# Designing an antibody Fv against an Hpt domain-containing protein

The starting design is an antibody Fv for which the model finds no reliable placement on its target, an Hpt domain-containing protein from Alphaproteobacteria.

Target, possibly one domain of the full protein: MTERPDQAGRGKGKKMLTNGRTKRRQASKTEAADPAIFDRAQLHQYTAGNGALERELIGLFLGQFAPIRAQLDAAQSGDDWKFAAHTLKGSARSIGAPKIAALAERLETMGYPGPKRRKQAILSELDRAMAAFAMEAEKVVG

Starting design: VH: EVQLQQSGAEVVRSGASVKLSCTASGFTSTFYIIHWVKQRPEKGLEWIGAIAPSFGYTEYVPKFQGKATMTADTSSNTAYLQLSSLTSEDTAVYYCNARDLTSKDGSDYWGQGTLVTVSA VL: DIVMTQSQKFMSTSVGDRVSITCKASQNVGSALAWYQQKPGQSPKLMIYFASSRYTGVPDRFTGSGSGTDFTLTISNMQSEDLADYFCQQSYGSPFTFGAGTKLELK

Folding the sequences together gives this model.
């Protein structure tokens, strides 16, 4: 459990990745927890514990990100935008990347062309989340 | 084809710092991760940490925080490992290792290693 | 840290032999286990990943087996070019950790 999938405040697990200051919880009555970068249990469930399959699926997901990201950049219609965002969201949910799925959902609901500043902020956060996911996934499958 | 070229051997004084480089070529994905690994004959291999160069994301093993600093320059596709406050315990061969998780096999590549010798 | 133990530091062998190298993890690492080969003056080479998958170019005589805490690398029909240091590495938990190695030597 030391890494408990969790890292969701259980078991105190240690905060191994220190990229700055400790986060402060927002005072919200039903504050939603920040989605995890990698939910290993979700992936494990999908693969029935088949580690070779887990590795293959992660590789496919990461490999498909660049084309999907380019589709978002090059979108010329609401349909193009929605298709790319929806595809990313579904793939991210399946692979156990709830943070990425949440970002994709925000892109999907924002619509096309959407406010330029907000779009770029979400895309930048998406890029960072993908890098973080790759690092976490490597620890598990590779 | 992917290749990792590391900088040459270093002889440095105790207390000084050294900066090692690892230049990558041939990657087709932005999601490669560079790992740094320390090897001493009697202590084996120790993982120092990893950097995702395209994004600047780093992770360090706690014992190496403060000792090691990893950076990258995407314009030259070069990752760096700086070691500070050197002691005899830092004498080792340092490898960079890259993995490309987008490939089926996880594509595992190693640089040739850089020997760092810390003199009293 | 997850400790990886290779109980035999040296193994004497002959060309044609079947050799088994073992590795024990201090906790369950699933199948997140790799085997590396290293020859003097060279960087490590990945042989087996994910406990049992052969890396590209690795001859069929190398077989990885095991899961959880007990893992084995088996070399059937050992060849002279297989004389090397072999070590396991877990990637289940941070930090990644390595066994101390098992060196194959000729009898």
């Amino acid at each position: 459990m030391t890494e408990r999938p969790d890292q969701a405040g259980r078991g105190k697990g240690k905060k191994m990745l220190t990229n700055g200051r400790t986060k402060r919880r927002q005072a919200s009555k039903t504050e939603a927890a920040d989605p995890a970068i990698f939910d290993r249990a979700q992936l494990h469930q999908y693969t029935a514990g088949n580690g070779a399959l887990e590795r293959e699926l992660i590789g496919l997901f990461l490999g498909q990100f660049a084309p999907i990201r380019a589709q978002l950049d090059a979108a010329q219609s609401g349909d193009d935008w929605k298709f790319a965002a929806h595809t990313l969201k579904g793939s991210a949910r399946s692979i156990g990347a709830p943070k990425i799925a949440a970002l994709a959902e925000r892109l999907e609901t924002m619509g096309y062309p959407g406010p330029k500043r907000r779009k770029q902020a979400i895309l930048s956060e998406l890029d960072r989340a993908m890098a973080a996911f790759a690092m976490e996934a490597e620890k598990v499958v590779g | 084809e992917v290749q990792l070229q590391q900088s040459g051997a270093e002889v440095v004084r105790s207390g000084a710092s050294v900066k090692l480089s690892c230049t990558a070529s041939g990657f087709t994905s932005t999601f490669y991760i560079i790992h740094w690994v320390k090897q001493r004959p009697e202590k084996g291999l120790e993982w120092i940490g990893a950097i995702a160069p395209s994004f600047g994301y780093t992770e360090y093993v706690p014992k190496f925080q403060g000792k090691a600093t990893m950076t990258a320059d995407t314009s030259s596709n070069t990752a760096y490992l700086q070691l500070s406050s050197l002691t005899s315990e830092d004498t080792a061969v340092y490898y960079c290792n890259a993995r490309d998780l987008t490939s089926k096999d996880g594509s595992d590549y190693w640089g040739q290693g850089t020997l760092v010798t810390v003199s009293a | 840290d997850i400790v990886m133990t290779q109980s035999q530091k040296f193994m004497s062998t002959s060309v044609g032999d079947r050799v088994s190298i073992t590795c024990k993890a201090s906790q369950n690492v699933g199948s997140a286990l790799a085997w590396y080969q290293q020859k003097p003056g060279q960087s490590p080479k990945l042989m087996i990943y994910f406990a049992s998958s052969r890396y590209t170019g690795v001859p069929d005589r190398f077989t990885g087996s095991g899961s959880g805490t007990d893992f084995t690398l088996t070399i059937s029909n050992m060849q002279s070019e297989d004389l090397a240091d072999y070590f396991c590495q877990q990637s289940y938990g941070s930090p990644f950790t390595f066994g101390a190695g098992t060196k194959l030597e000729l009898k």

All structures and binding outcomes here are computed, and none is measured. Binder residues are marked VH or VL, and numbering is sequential along each chain. Each mutant is made from, and compared with, the best design so far, called the incumbent.

## CDR-H3

What does changing VH leucine 101 to phenylalanine do? It brings a predicted loss, so the starting design stays. An aromatic ring replaces a branched aliphatic side chain, but neither design has a dependable pose, so contacts cannot explain the result.

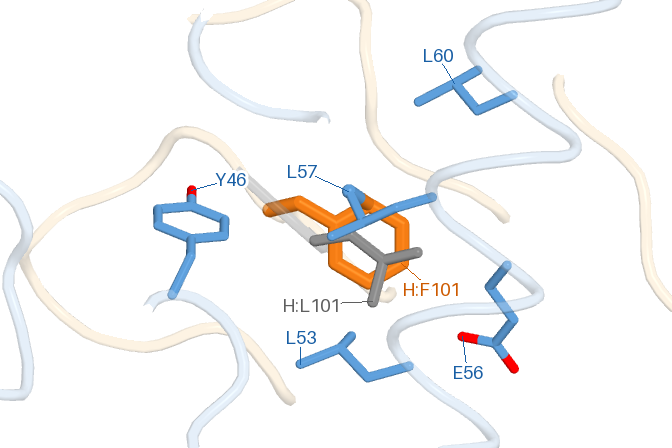
VH leucine 101 to phenylalanine near target Tyr46, Leu53, Glu56, Leu57 and Leu60, with the old binder overlaid on the new pose (old side chain gray, new orange, target residues blue). The close-ups each come from a single predicted structure, whose polar contacts are dashed; the discussion ignores those that don't recur across predictions.

How does VH glycine 106 to lysine fare? Predicted affinity rises sharply, and this mutant becomes the incumbent. The Fv now has a well-defined pose, in which VH Lys106 lies against target Gly142 and hydrogen-bonds to its backbone. A long, positive side chain may anchor the loop at the target's C-terminal end, as glycine could not.

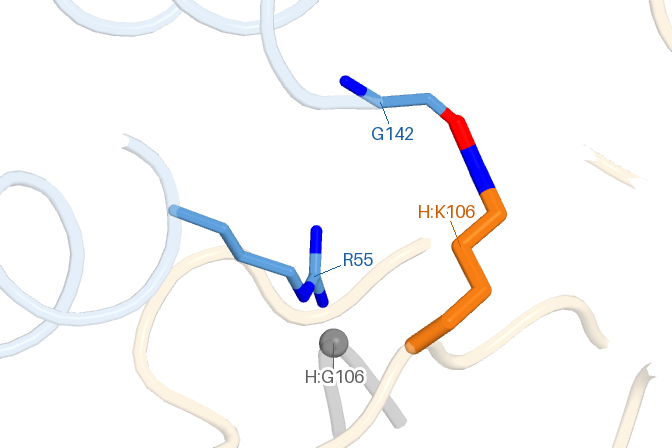
VH glycine 106 to lysine, with target Arg55 and Gly142.

## The loops around target Met135, Glu138 and Lys139

What happens when VH glutamate 59 to methionine is paired with VL serine 91 to glycine? The modelled interface deteriorates badly, and the incumbent stays. VH Glu59 rests on target Met135 and forms a salt bridge with Lys139, despite the like charge of nearby Glu136, while VL Ser91 only grazes target Lys139. The mutant cannot be placed reliably. Losing the salt bridge is a plausible cause, though glycine could also loosen CDR-L3.

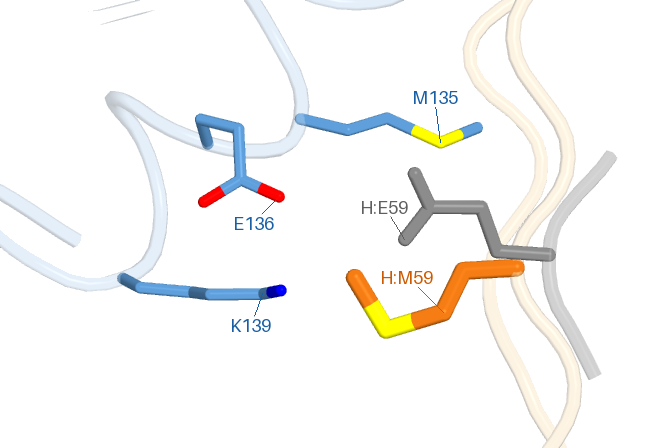
VH glutamate 59 to methionine, overlaid on the earlier pose, with target Met135, Glu136 and Lys139.

What about VL phenylalanine 96 to tryptophan? The change is predicted to be advantageous and is kept. In CDR-L3, phenylalanine meets only target Lys139, whereas tryptophan reaches Glu138 too. The broader ring probably covers more of the carbon stems of these charged residues.

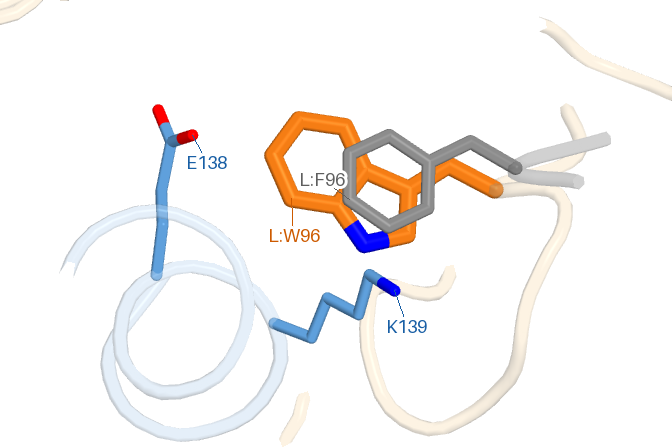
VL phenylalanine 96 to tryptophan, with target Glu138 and Lys139.

How do VH isoleucine 33 to valine and VH serine 103 to asparagine fare together? The mutant is far inferior by the score and is dropped. In CDR-H1, VH Ile33 presses on target Met135, while the shorter valine only brushes Met135 and Glu138. VH Ala50 also loses target Met135, and VH position 103 gives up a faint contact with target Arg55. Looser packing around the methionine may be responsible, but neither change is isolated.

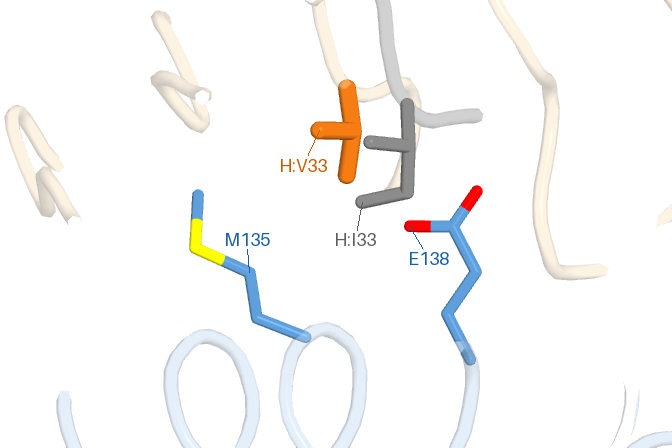
VH isoleucine 33 to valine, with target Met135 and Glu138.

What follows from VH alanine 52 to valine with VL serine 91 to aspartate? The modelled interface improves, and both are carried forward. In CDR-H2, alanine hardly reaches target Met135, but valine sits against both Ala131 and Met135. VL position 91 skims target Lys139 and Gly142 before and after, and VH Lys106 renews its packing against Gly142. The added nonpolar contact seems the likelier cause, though this pair alone cannot show it.

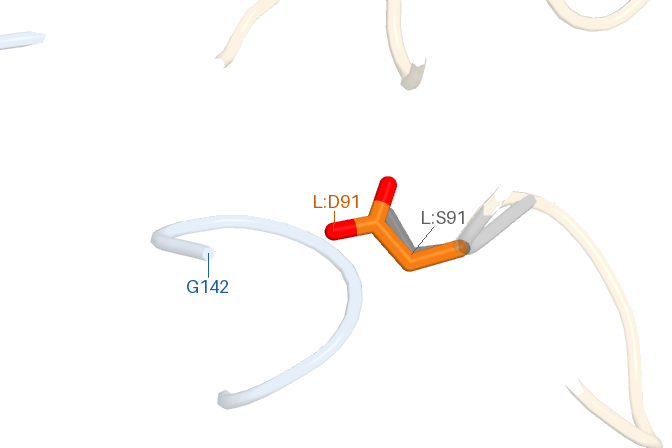
VL serine 91 to aspartate near target Gly142, with the old binder overlaid on the new pose.

What if VH isoleucine 33 to valine accompanies VH valine 52 to leucine? Predicted affinity holds about level, and the incumbent remains. VH Val33 keeps target Met135 and Glu138 but loses Ala134, while VH Leu52 keeps target Ala131 but loses Met135. VL Trp96 also leaves target Lys139. The larger leucine might offset the smaller valine, but the contacts do not show why these losses cost so little.

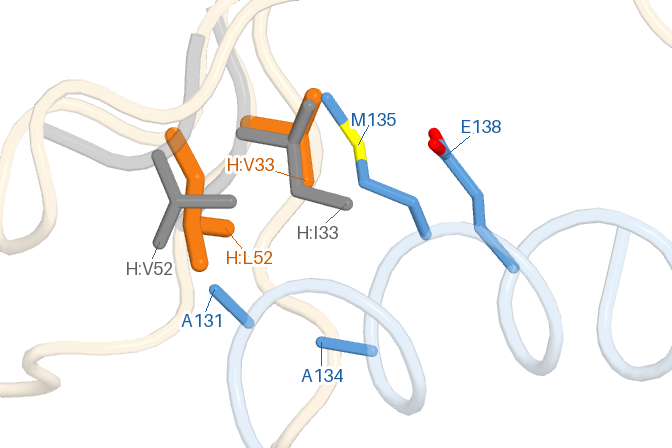
VH isoleucine 33 to valine and VH valine 52 to leucine, with target Ala131, Ala134, Met135 and Glu138.

What does reverting VL aspartate 91 to serine do? It is about even by the score, so aspartate stays. The pose shifts, and marginal contact with target Lys139 and Gly142 narrows to Lys139 alone. Since the aspartate appears dispensable, VH Val52 probably supplies the earlier paired gain.

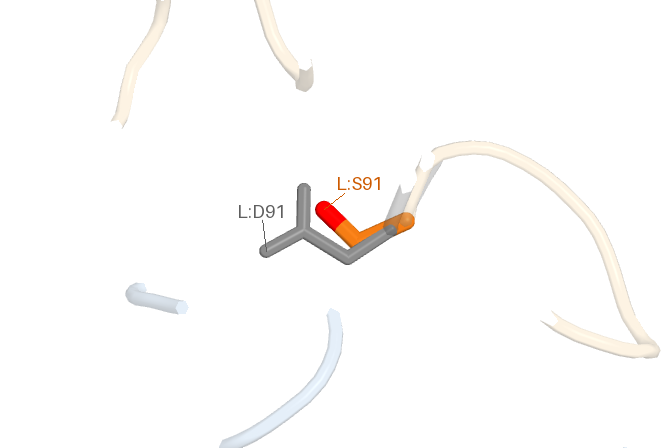
VL aspartate 91 to serine, with the old binder overlaid on the new pose and no target residue near enough to draw.

How does VH valine 52 to asparagine compare? Predicted affinity falls steeply, and valine is retained. Asparagine only grazes target Ala131 and Met135, where valine fits closely. In the shifted pose VH Phe31 gains target Ala131, but VH Phe55 leaves target Phe65, and target Glu138 loses both its salt bridge to VH Arg99 and its contact with VL Trp96. A polar amide seems poorly suited to this nonpolar patch.

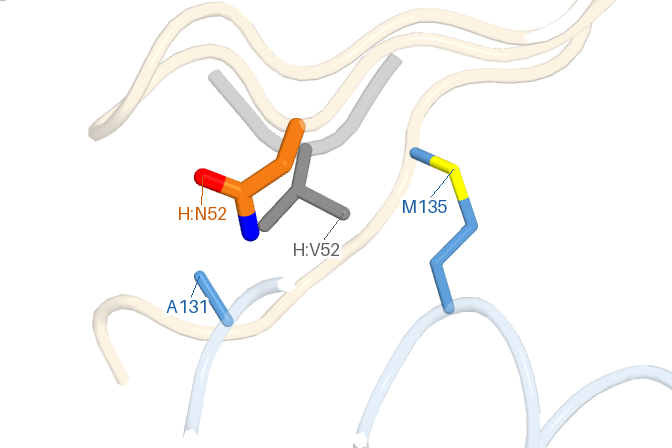
VH valine 52 to asparagine near target Ala131 and Met135, with the old binder overlaid on the new pose.

## The nonpolar surface around target Leu62 and its margins

What comes of VH threonine 30 to alanine with VL phenylalanine 50 to tyrosine? The pair is predicted to be tolerated, with no clear gain, and is not adopted. VH position 30 loses a light touch on target Ala66. VL position 50, in CDR-L2, goes from brushing target Val140 and Val141 to brushing only Val140. As the pose moves, VH Leu101 gains target Ala137 and VH Val52 loses target Met135. Both changed residues are peripheral, which may explain the even outcome.

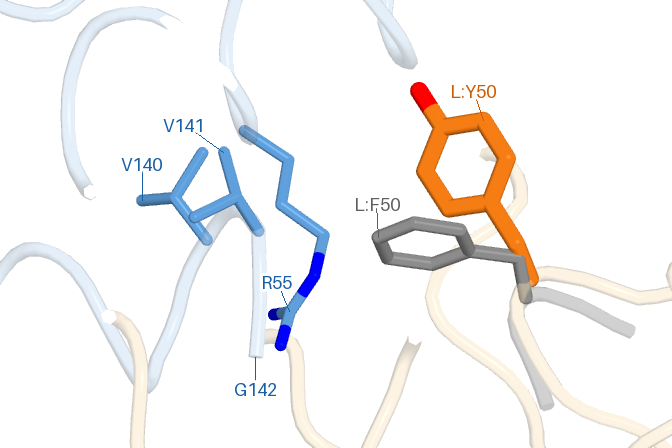
VL phenylalanine 50 to tyrosine, with target Arg55, Val140, Val141 and Gly142.

And VH isoleucine 51 to alanine with VH leucine 101 to valine? A large predicted loss leaves the incumbent in place. VH Leu101 spans target Leu62, Ala134 and Glu138, whereas valine misses Ala134. VH position 51 loses its slight contact with target Met135, the pose shifts, and VL Trp96 leaves target Lys139. Either shorter reach in CDR-H3 or weaker support for CDR-H2 could be responsible.

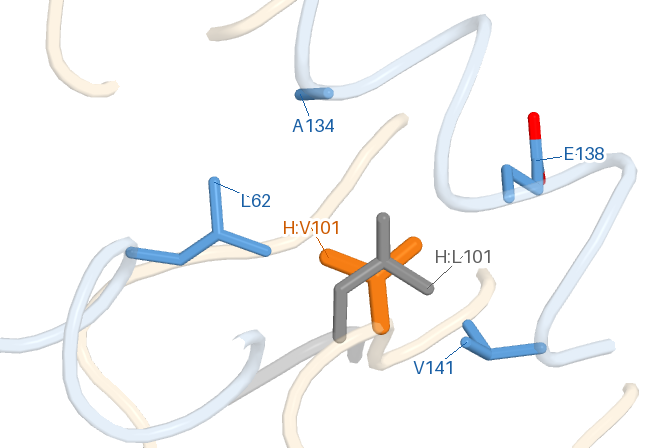
VH leucine 101 to valine, with target Leu62, Ala134, Glu138 and Val141.

What is the effect of VH phenylalanine 31 to glycine with VL serine 94 to glycine? It is predicted to be very damaging, and neither is kept. VH Phe31 covers target Leu62, Phe65, Met130 and Ala134, while VL Ser94 merely skims target Lys14 and Lys139. Neither glycine holds a lasting contact. In the altered pose, VH Lys106 stops packing against target Gly142, and VL Trp96 leaves target Glu138 and Lys139. Uncovering the hydrophobic patch is the likelier cause, although added loop flexibility may contribute.

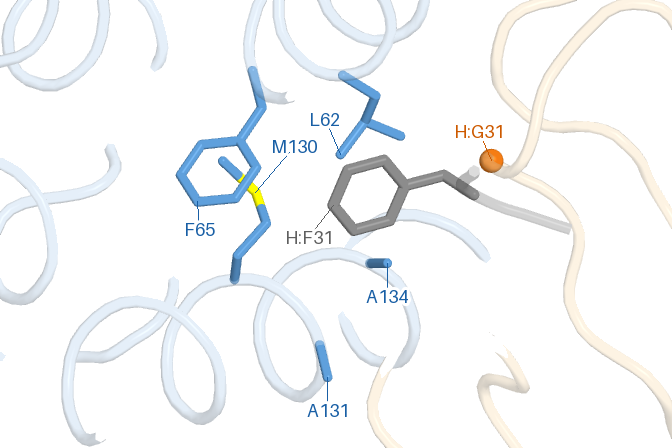
VH phenylalanine 31 to glycine, with target Leu62, Phe65, Met130, Ala131 and Ala134.

## CDR-L3

How does VL tryptophan 96 to tyrosine perform? It is inferior by the score, so tryptophan stays. The pose shifts, and tyrosine keeps target Lys139 but misses Glu138, just as phenylalanine does. Together, these variants suggest that the reach of the larger ring matters.

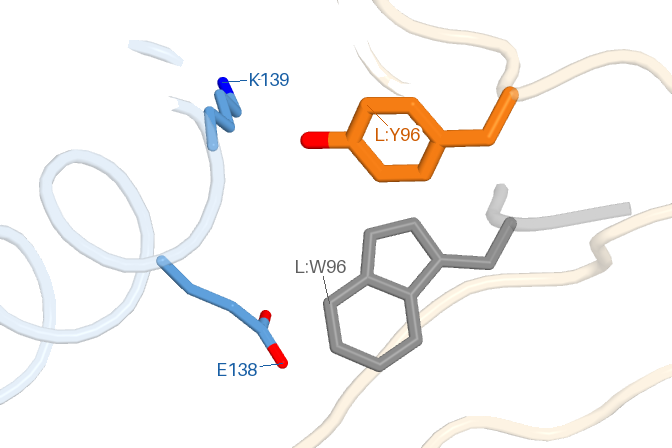
VL tryptophan 96 to tyrosine, with target Glu138 and Lys139.

What does VL serine 94 to arginine bring? Predicted affinity is essentially unchanged, and serine remains. In place of serine's glancing contacts, arginine forms a salt bridge with target Glu138, hydrogen-bonds to the Met135 backbone and lies along Met135 and Lys139. The pose moves, bringing VH Lys106 onto target Arg55 but taking VL Trp96 off target Glu138 and Lys139. The new contacts apparently just compensate for the displaced ones.

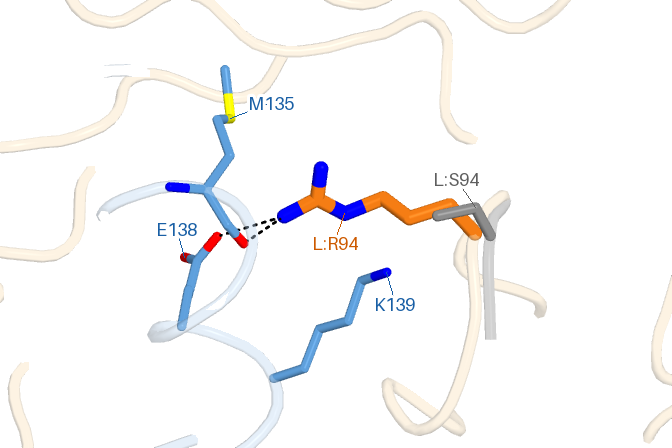
VL serine 94 to arginine, with target Met135, Glu138 and Lys139.

## CDR-H1 and its neighboring loops

What results from VH isoleucine 33 to arginine with VH phenylalanine 55 to tyrosine? The modelled interface deteriorates severely, and the mutant is discarded. In the incumbent, VH Ile33 rests on target Ala134, Met135 and Glu138, and VH Phe55 on target Phe65, Asp127 and Ala131. The mutant has no trustworthy pose. A long, charged arginine may not fit the isoleucine's site, though the tyrosine hydroxyl cannot be ruled out.

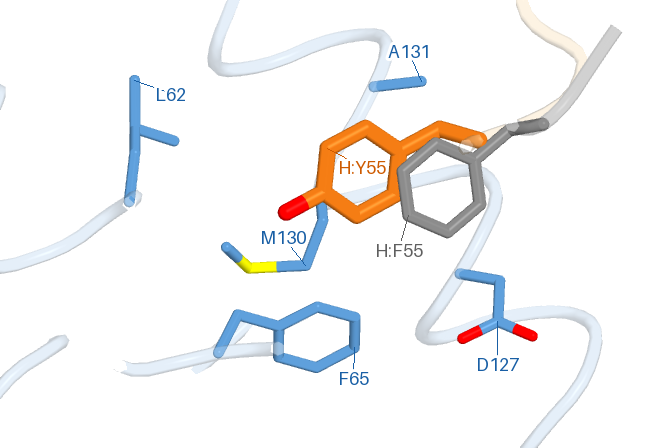
VH phenylalanine 55 to tyrosine, overlaid on the earlier pose, with target Leu62, Phe65, Asp127, Met130 and Ala131.

How do VH threonine 30 to leucine and VH serine 103 to asparagine fare? They yield a predicted gain and are both kept. VH Leu30 settles against target Ala66, which threonine scarcely reaches, while VH position 103 still only brushes target Arg55. With a shift in pose, VH Phe31 gains target Ala131, VH Leu101 trades target Ala134 for Ala137, and VH Phe55 loses target Phe65. Leucine's nonpolar reach is a plausible explanation, but its contribution is not isolated.

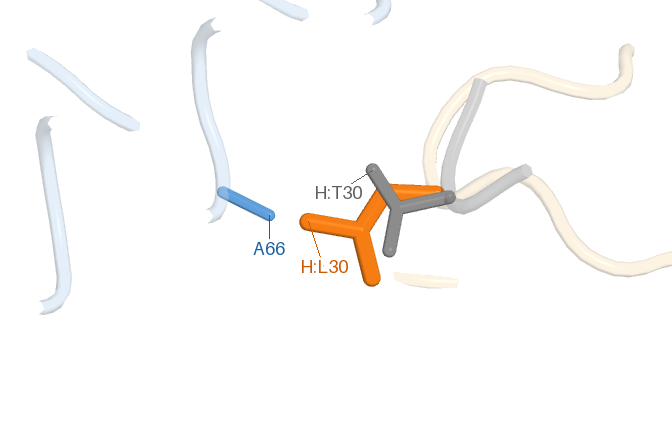
VH threonine 30 to leucine, with target Ala66.

## The whole interface

That mutant is the overall best, far superior to the start by the score and confidently placed on the target. It carries forward VH Leu30, Val52, Asn103 and Lys106, with VL Asp91 and Trp96.

Final design: VH: EVQLQQSGAEVVRSGASVKLSCTASGFTSLFYIIHWVKQRPEKGLEWIGAIVPSFGYTEYVPKFQGKATMTADTSSNTAYLQLSSLTSEDTAVYYCNARDLTNKDKSDYWGQGTLVTVSA VL: DIVMTQSQKFMSTSVGDRVSITCKASQNVGSALAWYQQKPGQSPKLMIYFASSRYTGVPDRFTGSGSGTDFTLTISNMQSEDLADYFCQQDYGSPWTFGAGTKLELK

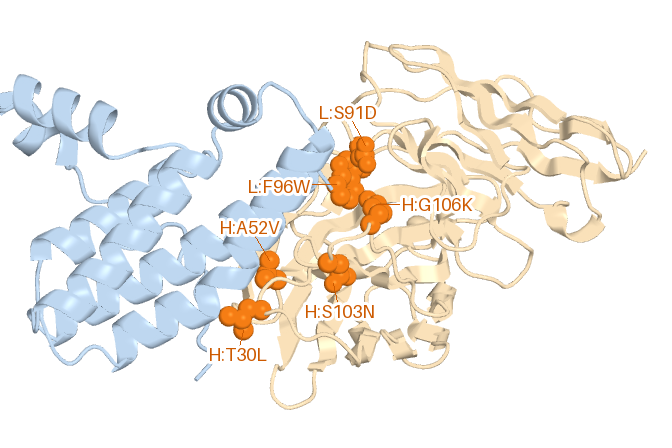
The final complex, with the target pale blue, the binder pale orange and side chains that differ from the start as orange spheres.

The predictions favor a binder that covers the target's helical face, around Leu62, Phe65, Ala131, Ala134 and Met135, with nonpolar side chains. Here that means an aromatic ring at VH 31 and branched aliphatic residues at VH 33, 52 and 101, and perhaps VH 30, flanked by VH Phe55 and Tyr57.

At the polar end of the site, they favor lysine at VH 106 for the backbone of target Gly142, and tryptophan at VL 96 across target Glu138 and Lys139. An acid at VH 59 to pair with target Lys139 is probably worth keeping. VH His35 hydrogen-bonds to target Glu138, though no mutant tests its importance.

The predictions argue against a polar amide at VH 52 and smaller rings at VL 96. Less directly, paired changes warn against stripping VH Phe31, shortening VH Leu101, neutralizing VH Glu59 or putting arginine at VH 33. The effect of a change can depend on its partner, and new contacts may bring no predicted gain when they displace existing ones.